A single tryptophan, the only one in the target, sits in a loop at the site considered here, beside two helices that mix leucines with polar and acidic residues. The target is the heme utilization carrier protein HutX from Gammaproteobacteria, and the binder is an 82-residue minibinder.

Target sequence: MTQPQLSLPGSDAKALMQLLATWDNTTTIVLHGGCVFEFKGPFPAGKEGEGYFNLDGPVPGFHGHIRLDAVDHIYLQSRQHRGRDSHAFCFQDKQGDNIFKVFLGRDSNGQLLESQLKTYLNIRDTLSLPNTGADQ

Starting binder: SRRFRRLEKLTREILENGLEEKVEEFREMLKKVRRARLARIKIIIGQYEKTAPKLAELLNKVLKQVAAEAIRNNTFPESDDD

Here is the predicted structure of the unmutated complex.
Amino acid sequence: MTQPQLSLPGSDAKALMQLLATWDNTTTIVLHGGCVFEFKGPFPAGKEGEGYFNLDGPVPGFHGHIRLDAVDHIYLQSRQHRGRDSHAFCFQDKQGDNIFKVFLGRDSNGQLLESQLKTYLNIRDTLSLPNTGADQ
Amino acid sequence: SRRFRRLEKLTREILENGLEEKVEEFREMLKKVRRARLARIKIIIGQYEKTAPKLAELLNKVLKQVAAEAIRNNTFPESDDD
């Protein structure tokens, strides 16, 4: 059996959040109980401690603690939204439910930021490489 | 895996300290890890796009070359272990 399509293993979550922390504009969506909270702007820098990745910033109004063993995998979601390409890293639990999502940022004209898009697509293309040794 | 952790450390050392002379060591270590690890290495390189853009570009090119060669020759390792 292959891994879930276009997913990073949860063990990559720390490195991925360290990448996201270099991005000046993103949208982080936290989903809980039918509620959606959005944080627009820089993704906070963080540090691992005691099983968490602790989002310490400095990003005003956005701090948190990400329990690393709760992240089973990170699904790369690419779809159309209102006629525009939309890309997100979806941090999911082992049931496949979203814990939170981080969308690639846009400029003031609503266009995806080129450097983020290039990096996202490079990761996605690596996940799509043919498997030569069948990791099933 | 110990081999993959060494590769991760080497990748960060190159990018943080401008160690272009170690890029061939990076290439050789990259050949020894499973296909699944390549996405993690791209993520790590991405962390340095703002601070070391030219060297990040070089490491990305090396990664692409190694992956392409491994696909052509069917030589991806089955394990990261020694």

Every structure and every change in binding below is a computed prediction, and none has been observed experimentally.

At the start, the binder's helix 3 makes most of the contacts. Its Ile43 rests against target Leu8, Ala15, Leu19 and Ile123, and its Lys50 pairs with target Asp24, next to Trp23. All swaps are in the binder, and each step modifies, and is compared with, the best design so far.

## Step 1: R35M and Q47H

Q: Do R35M and Q47H, both in helix 3, help or harm binding?

A: They harm predicted binding badly. Binder Arg35 hydrogen-bonds to the backbone of target Leu129, and binder Gln47 to target Gln18 and the Ala15 backbone. The variant cannot be placed reliably, so its contacts are unknown and neither swap can be singled out.

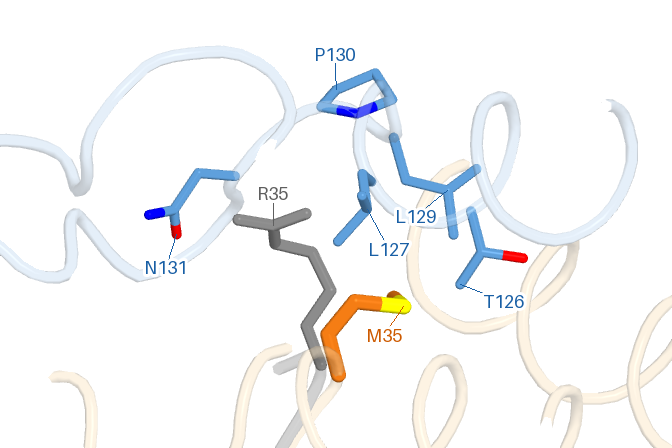
R35M laid onto the earlier pose near target Leu129 and Asn131, with the old side chain gray, the new one orange and target residues blue. In every panel, a dashed line is a polar contact in that particular model; the text goes by what most predictions agree on, which may be fewer bonds.

## Step 2: F76Y

Q: Is there any benefit from F76Y, in a binder loop?

A: Neither benefit nor harm is predicted. Phenylalanine lies against target Thr132, while tyrosine makes a backbone hydrogen bond with it, apparently an even trade.

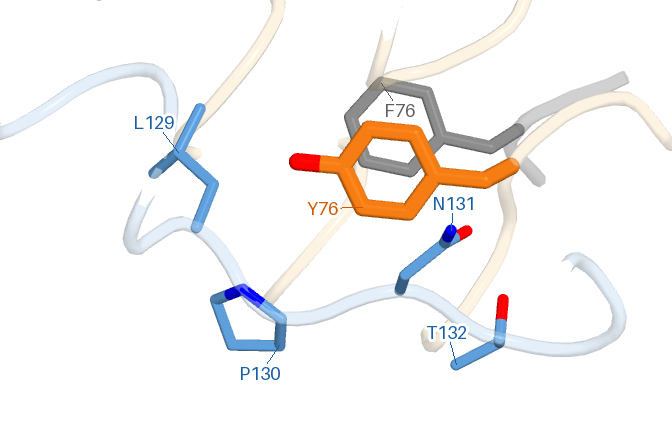
F76Y near target Pro130 and Thr132.

## Step 3: F76M

Q: If that loop takes F76M, does binding go down?

A: No, it is expected to hold steady. Methionine makes no lasting contact, which suggests that the ring's touch on target Thr132 is worth little.

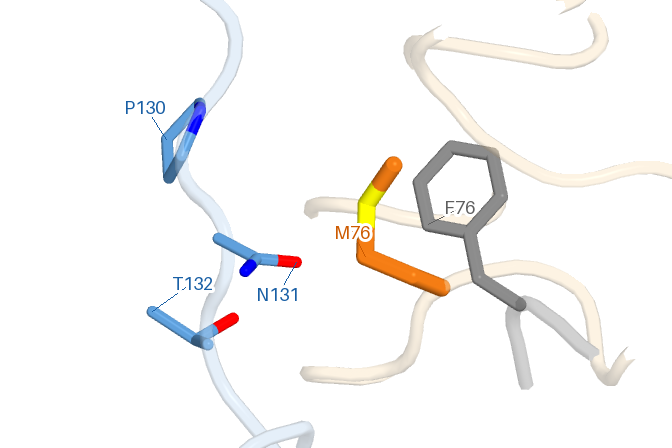
F76M near target Asn131 and Thr132.

## Step 4: R40K and Q47L

Q: Are R40K and Q47L, in helix 3, harmful or helpful to the complex?

A: Very harmful, in the prediction. Lysine keeps arginine's salt bridge to target Asp12 but loses its hydrogen bond to the Ser11 backbone. Leucine still touches target Gln18 and Leu19, but its hydrocarbon side chain cannot make glutamine's hydrogen bonds. Either loss could matter.

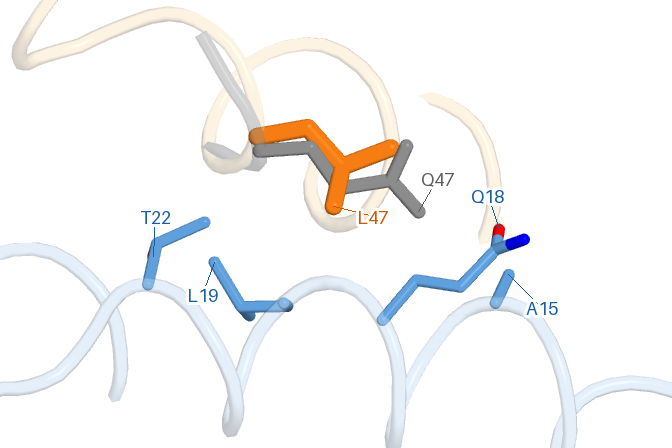
Q47L beside target Ala15, Gln18 and Leu19.

## Step 5: R40N and F76L

Q: Does binding improve with R40N in helix 3 and F76L in the loop?

A: No, predicted binding declines sharply. Short, neutral asparagine hydrogen-bonds to target Asp12 but gives up the salt bridge, leucine loses target Thr132, and the binder shifts. Since losing Thr132 was harmless in step 3, R40N is the likelier cause.

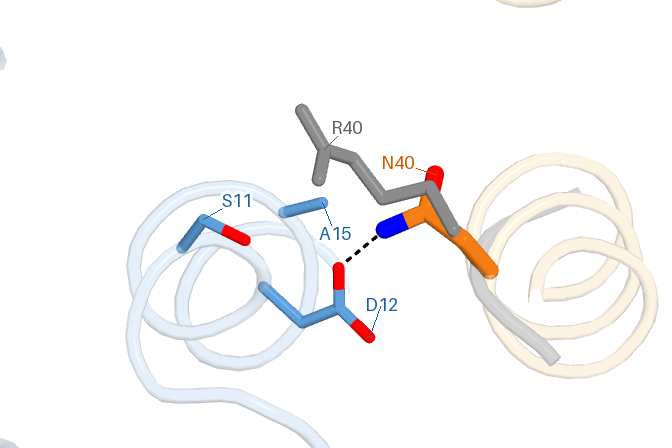
R40N near target Ser11 and Asp12.

## Step 6: N60M

Q: How is binding affected by N60M, in helix 4?

A: Positively, in the prediction, and this becomes the best design so far. Asparagine has no lasting contact, while the longer methionine just grazes target Asn122. Binder Lys42 also gains a hydrogen bond to that residue's backbone and contact with target Ile123, so the benefit may come from helix 3 settling differently.

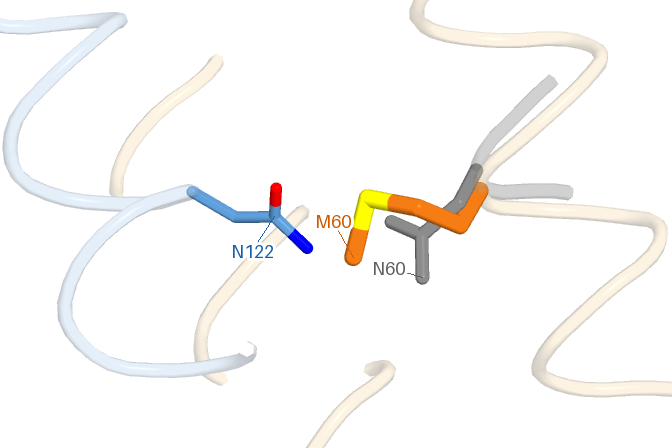
N60M beside target Asn122.

## Step 7: Q47M

Q: Does Q47M, in helix 3, help or harm?

A: It harms modelled binding. Glutamine bonds to the target's Ala15 backbone and lies against Gln18 and Leu19. Methionine instead meets target Leu8, Asp12, Ala15 and Leu16, with the binder docked differently. A greasy side chain here may favor a poorer arrangement.

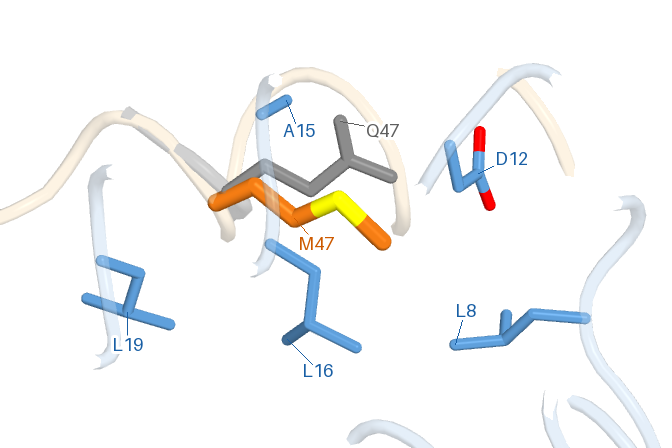
Q47M near target Leu8, Ala15 and Leu16, with the old binder laid onto the new pose.

## Step 8: G46V

Q: Does G46V, in helix 3, bring any benefit?

A: None; it is a severe predicted liability. Glycine only brushes target Leu19 and Thr22, and the valine variant has no dependable placement. Valine branches right next to the backbone and may crowd this close approach, though no contacts are available to confirm that.

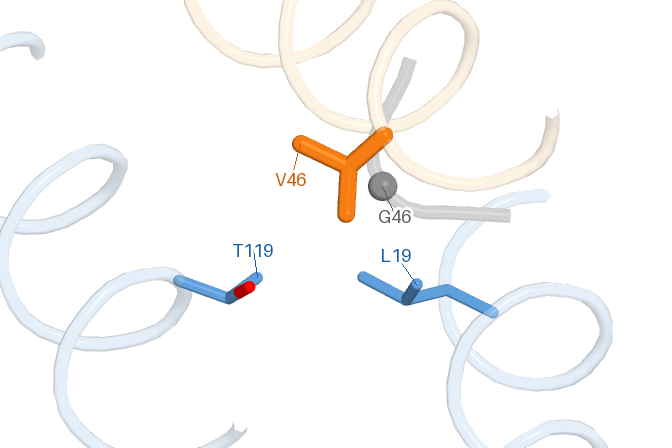
G46V near target Leu19 and Thr119.

## Step 9: Q47M and A56Y

Q: With Q47M in helix 3 and A56Y in helix 4, does binding go down?

A: Yes, it drops steeply in the prediction. Methionine again moves toward target Leu8 and Leu16 in a different docking. Neither alanine nor tyrosine at 56 holds a target contact, so the contacts do not explain why this fares worse than step 7.

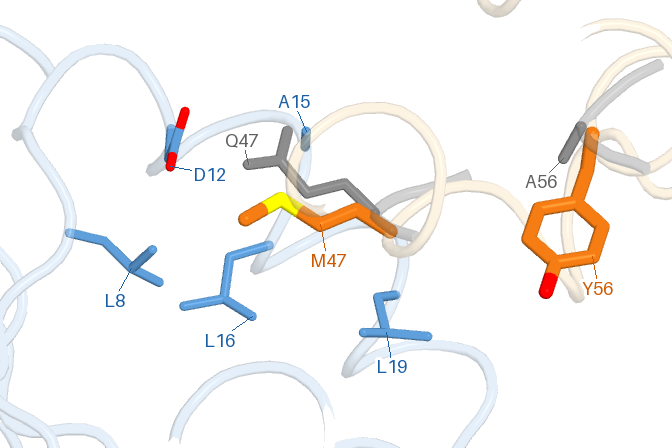
Q47M and A56Y, with the old binder laid onto the new pose and target Leu8, Ala15 and Leu16 drawn.

## Step 10: R35M and R40H

Q: Are R35M and R40H, in helix 3, harmful or helpful?

A: They are computed to be very harmful. Methionine lies against target Thr126, which Arg35 only skims. Histidine, shorter than arginine and mostly uncharged, loses the salt bridge to target Asp12, and the binder shifts. The lost charge pair is a plausible cause, but R35M was also in step 1's poor variant.

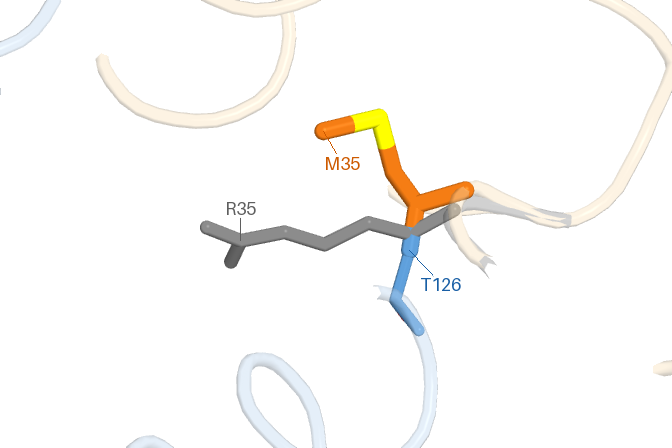
R35M near target Thr126, with the old binder laid onto the new pose.

## Step 11: K42V and A67R

Q: Does binding improve with K42V in helix 3 and A67R in helix 4?

A: Yes, predicted binding improves, and both swaps are carried forward. Valine keeps lysine's packing on target Asn122 and Ile123 but drops its hydrogen bonds to Asn122 and Thr126. Arginine reaches Thr126 with a hydrogen bond where alanine has no contact. The pair may divide the packing and polar jobs well, so neither gets sole credit.

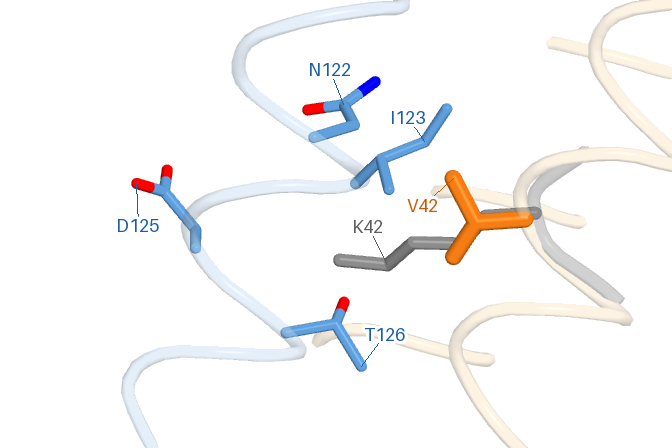
K42V beside target Asn122, Ile123 and Thr126.

## Step 12: Q47Y and I71W

Q: How is binding affected by Q47Y in helix 3 and I71W in helix 4?

A: Hardly at all, by prediction. Tyrosine loses the bond to the target's Ala15 backbone but spreads across Gln18, Leu19 and Thr22. Tryptophan reaches target Pro130, where isoleucine has no lasting contact. The added packing may offset the lost bond.

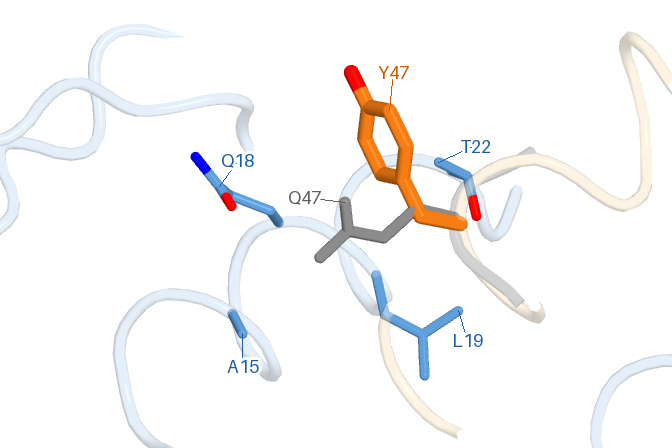
Q47Y against target Gln18, Leu19 and Thr22.

## Step 13: A39D and I71K

Q: Do A39D in helix 3 and I71K in helix 4 help or harm?

A: They harm predicted binding. Alanine rests on target Leu127, whereas aspartate touches target Leu8 and brings its negative charge near Asp12. Lysine gains contact with target Pro130. Repulsion between the aspartates is a likely cause, though it is not tested alone.

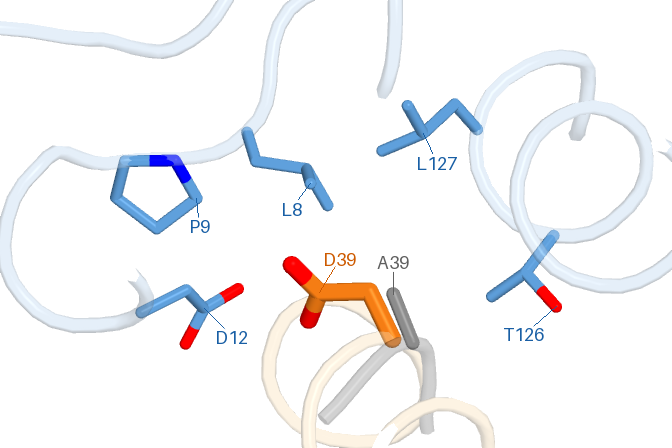
A39D near target Leu8, Asp12 and Leu127.

## Step 14: R37E and R67E

Q: Is there any benefit from R37E in helix 3 and R67E in helix 4?

A: No benefit and no harm are expected. Position 37 holds no target contact either way. Glutamate at 67 hydrogen-bonds to target Thr126, as arginine does, and packs against Thr126 and Leu129. A threonine hydroxyl can donate or accept a hydrogen bond, which may be why either charge serves.

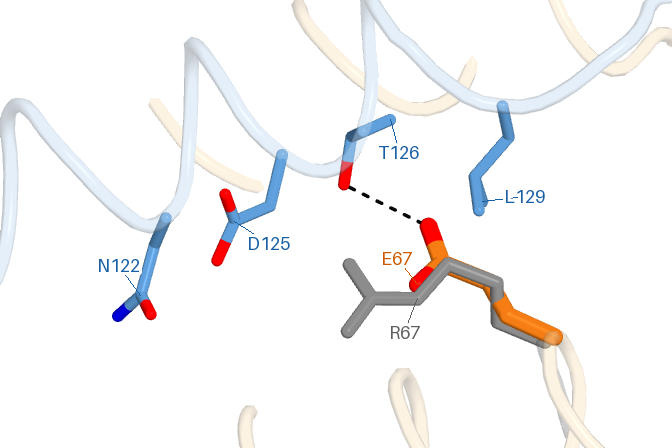
R67E beside target Thr126 and Leu129.

## Step 15: R35H and G46R

Q: If helix 3 takes R35H and G46R, does binding go down?

A: No, modelled binding holds steady. Histidine keeps Arg35's contact with target Leu129, trades Pro130 for Leu127 and bonds to the Thr126 backbone. Arginine at 46 gains packing on target Leu19 and Thr119 and a hydrogen bond to Asn122, but approaches the like-charged Lys118. Valine's trouble in step 8 may therefore be shape more than size.

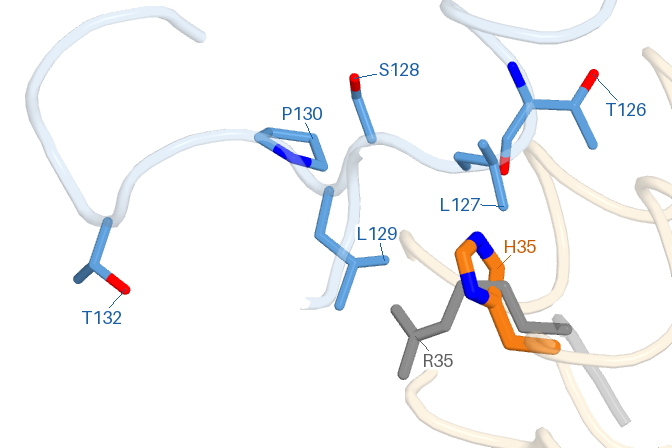
R35H near target Thr126, Leu127 and Leu129.

## Step 16: M29L and L38Y

Q: Are M29L in helix 2 and L38Y in helix 3 harmful or helpful?

A: Helpful, in the prediction, and both join the best design so far. Tyrosine's broad ring lies against target Thr126, which leucine only grazes. Binder Arg40 also bonds to the target's Ser11 backbone, and binder Arg67 moves its hydrogen bond to the target's Asp125 backbone. Position 29 has no lasting target contact, but an indirect contribution is possible.

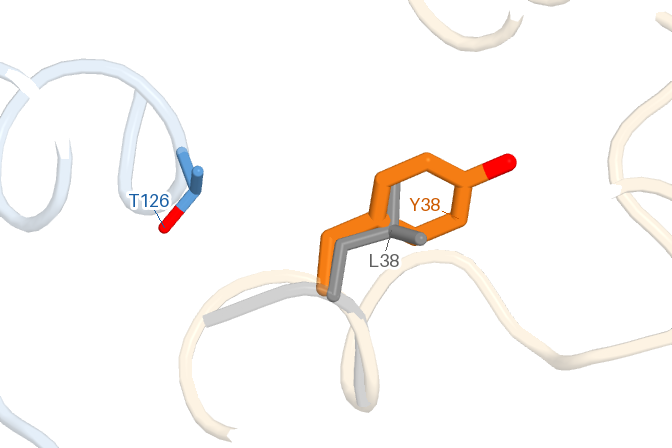
L38Y beside target Thr126.

## Step 17: Q47E and R67H

Q: Does binding improve with Q47E in helix 3 and R67H in helix 4?

A: No, predicted binding is on a par. Glutamate stays against target Gln18 and Leu19 without the bond to Ala15, and histidine only brushes target Asp125 and Thr126. Binder Arg12 gains a hydrogen bond to target Gln18, which may compensate.

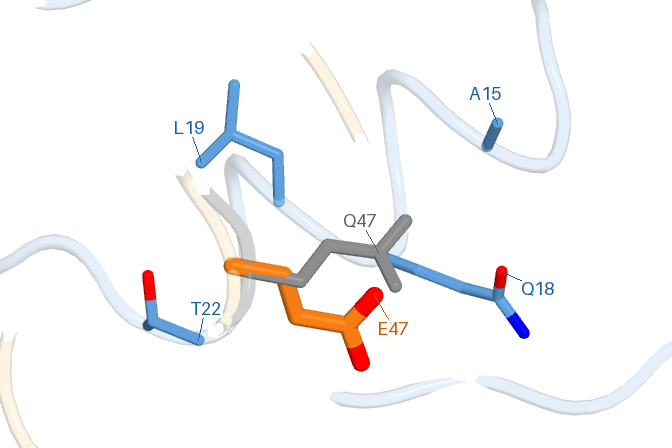
Q47E near target Ala15, Gln18 and Leu19.

## Step 18: Y38Q and R67E

Q: How is binding affected by Y38Q in helix 3 and R67E in helix 4?

A: Negatively, as computed. Glutamine scarcely reaches target Thr126, and the binder shifts. Glutamate trades arginine's bond to the target's Asp125 backbone for the contacts seen in step 14. Since it was tolerated there, the lost tyrosine ring is the stronger suspect.

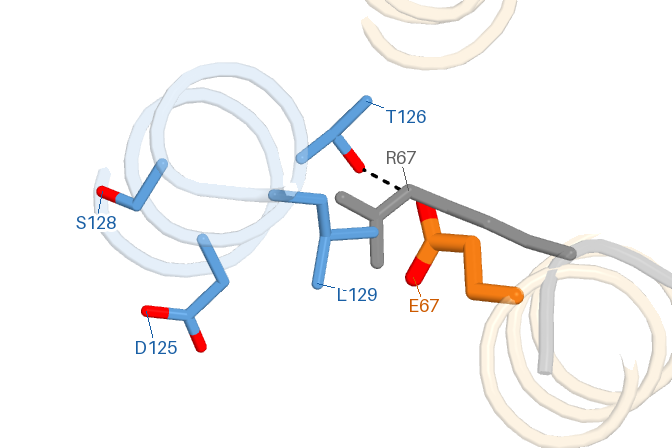
R67E near target Asp125, Thr126 and Leu129.

## Step 19: Q47H

Q: Does Q47H alone, in helix 3, help or harm?

A: Neither, really, in the prediction. Histidine bonds to the backbone of target Gln18 instead of Ala15 and packs on Gln18 and Thr22. This casts suspicion on R35M in step 1, although the surrounding design has since changed.

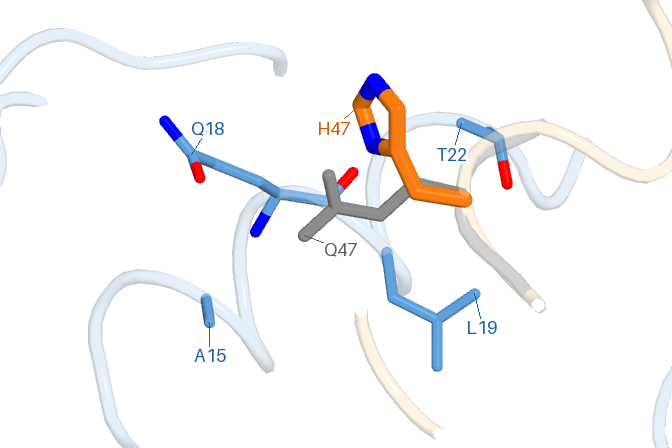
Q47H beside target Gln18 and Thr22.

## What the target asks of a binder

The best design overall comes from step 16 and carries M29L, L38Y, K42V, N60M and A67R. It is predicted to bind far better than the start, with a confidently modelled interface.

Final binder: SRRFRRLEKLTREILENGLEEKVEEFRELLKKVRRARYARIVIIIGQYEKTAPKLAELLMKVLKQVRAEAIRNNTFPESDDD

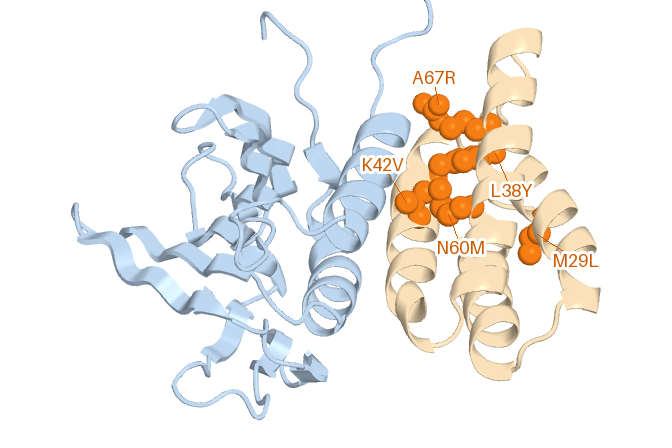
The final complex, with the target pale blue, the binder pale orange and side chains that differ from the start as orange spheres.

The predictions favor a binder whose helix 3 combines a hydrophobic center with polar anchors. Binder Ile43 covers target Leu8, Ala15, Leu19 and Ile123, and binder Lys50 pairs with target Asp24, though neither was varied. Position 40 appears to want arginine for target Asp12 and Ser11: every replacement fared much worse, although always alongside another swap. Position 47 suits glutamine and tolerates histidine, and in paired swaps tyrosine or glutamate, all of which have a polar group.

Along the target's helix from Asn122 to Thr126, the predictions favor packing from binder Tyr38, Val42 and Met60, with hydrogen bonds from binder Lys64 and a long polar side chain at 67. Binder position 76 seems to matter little.

They disfavor valine at binder position 46 and methionine at 47. On the weaker evidence of paired swaps, they also disfavor leucine at 47, methionine at 35, losing the ring at 38, and an acid at 39 near target Asp12.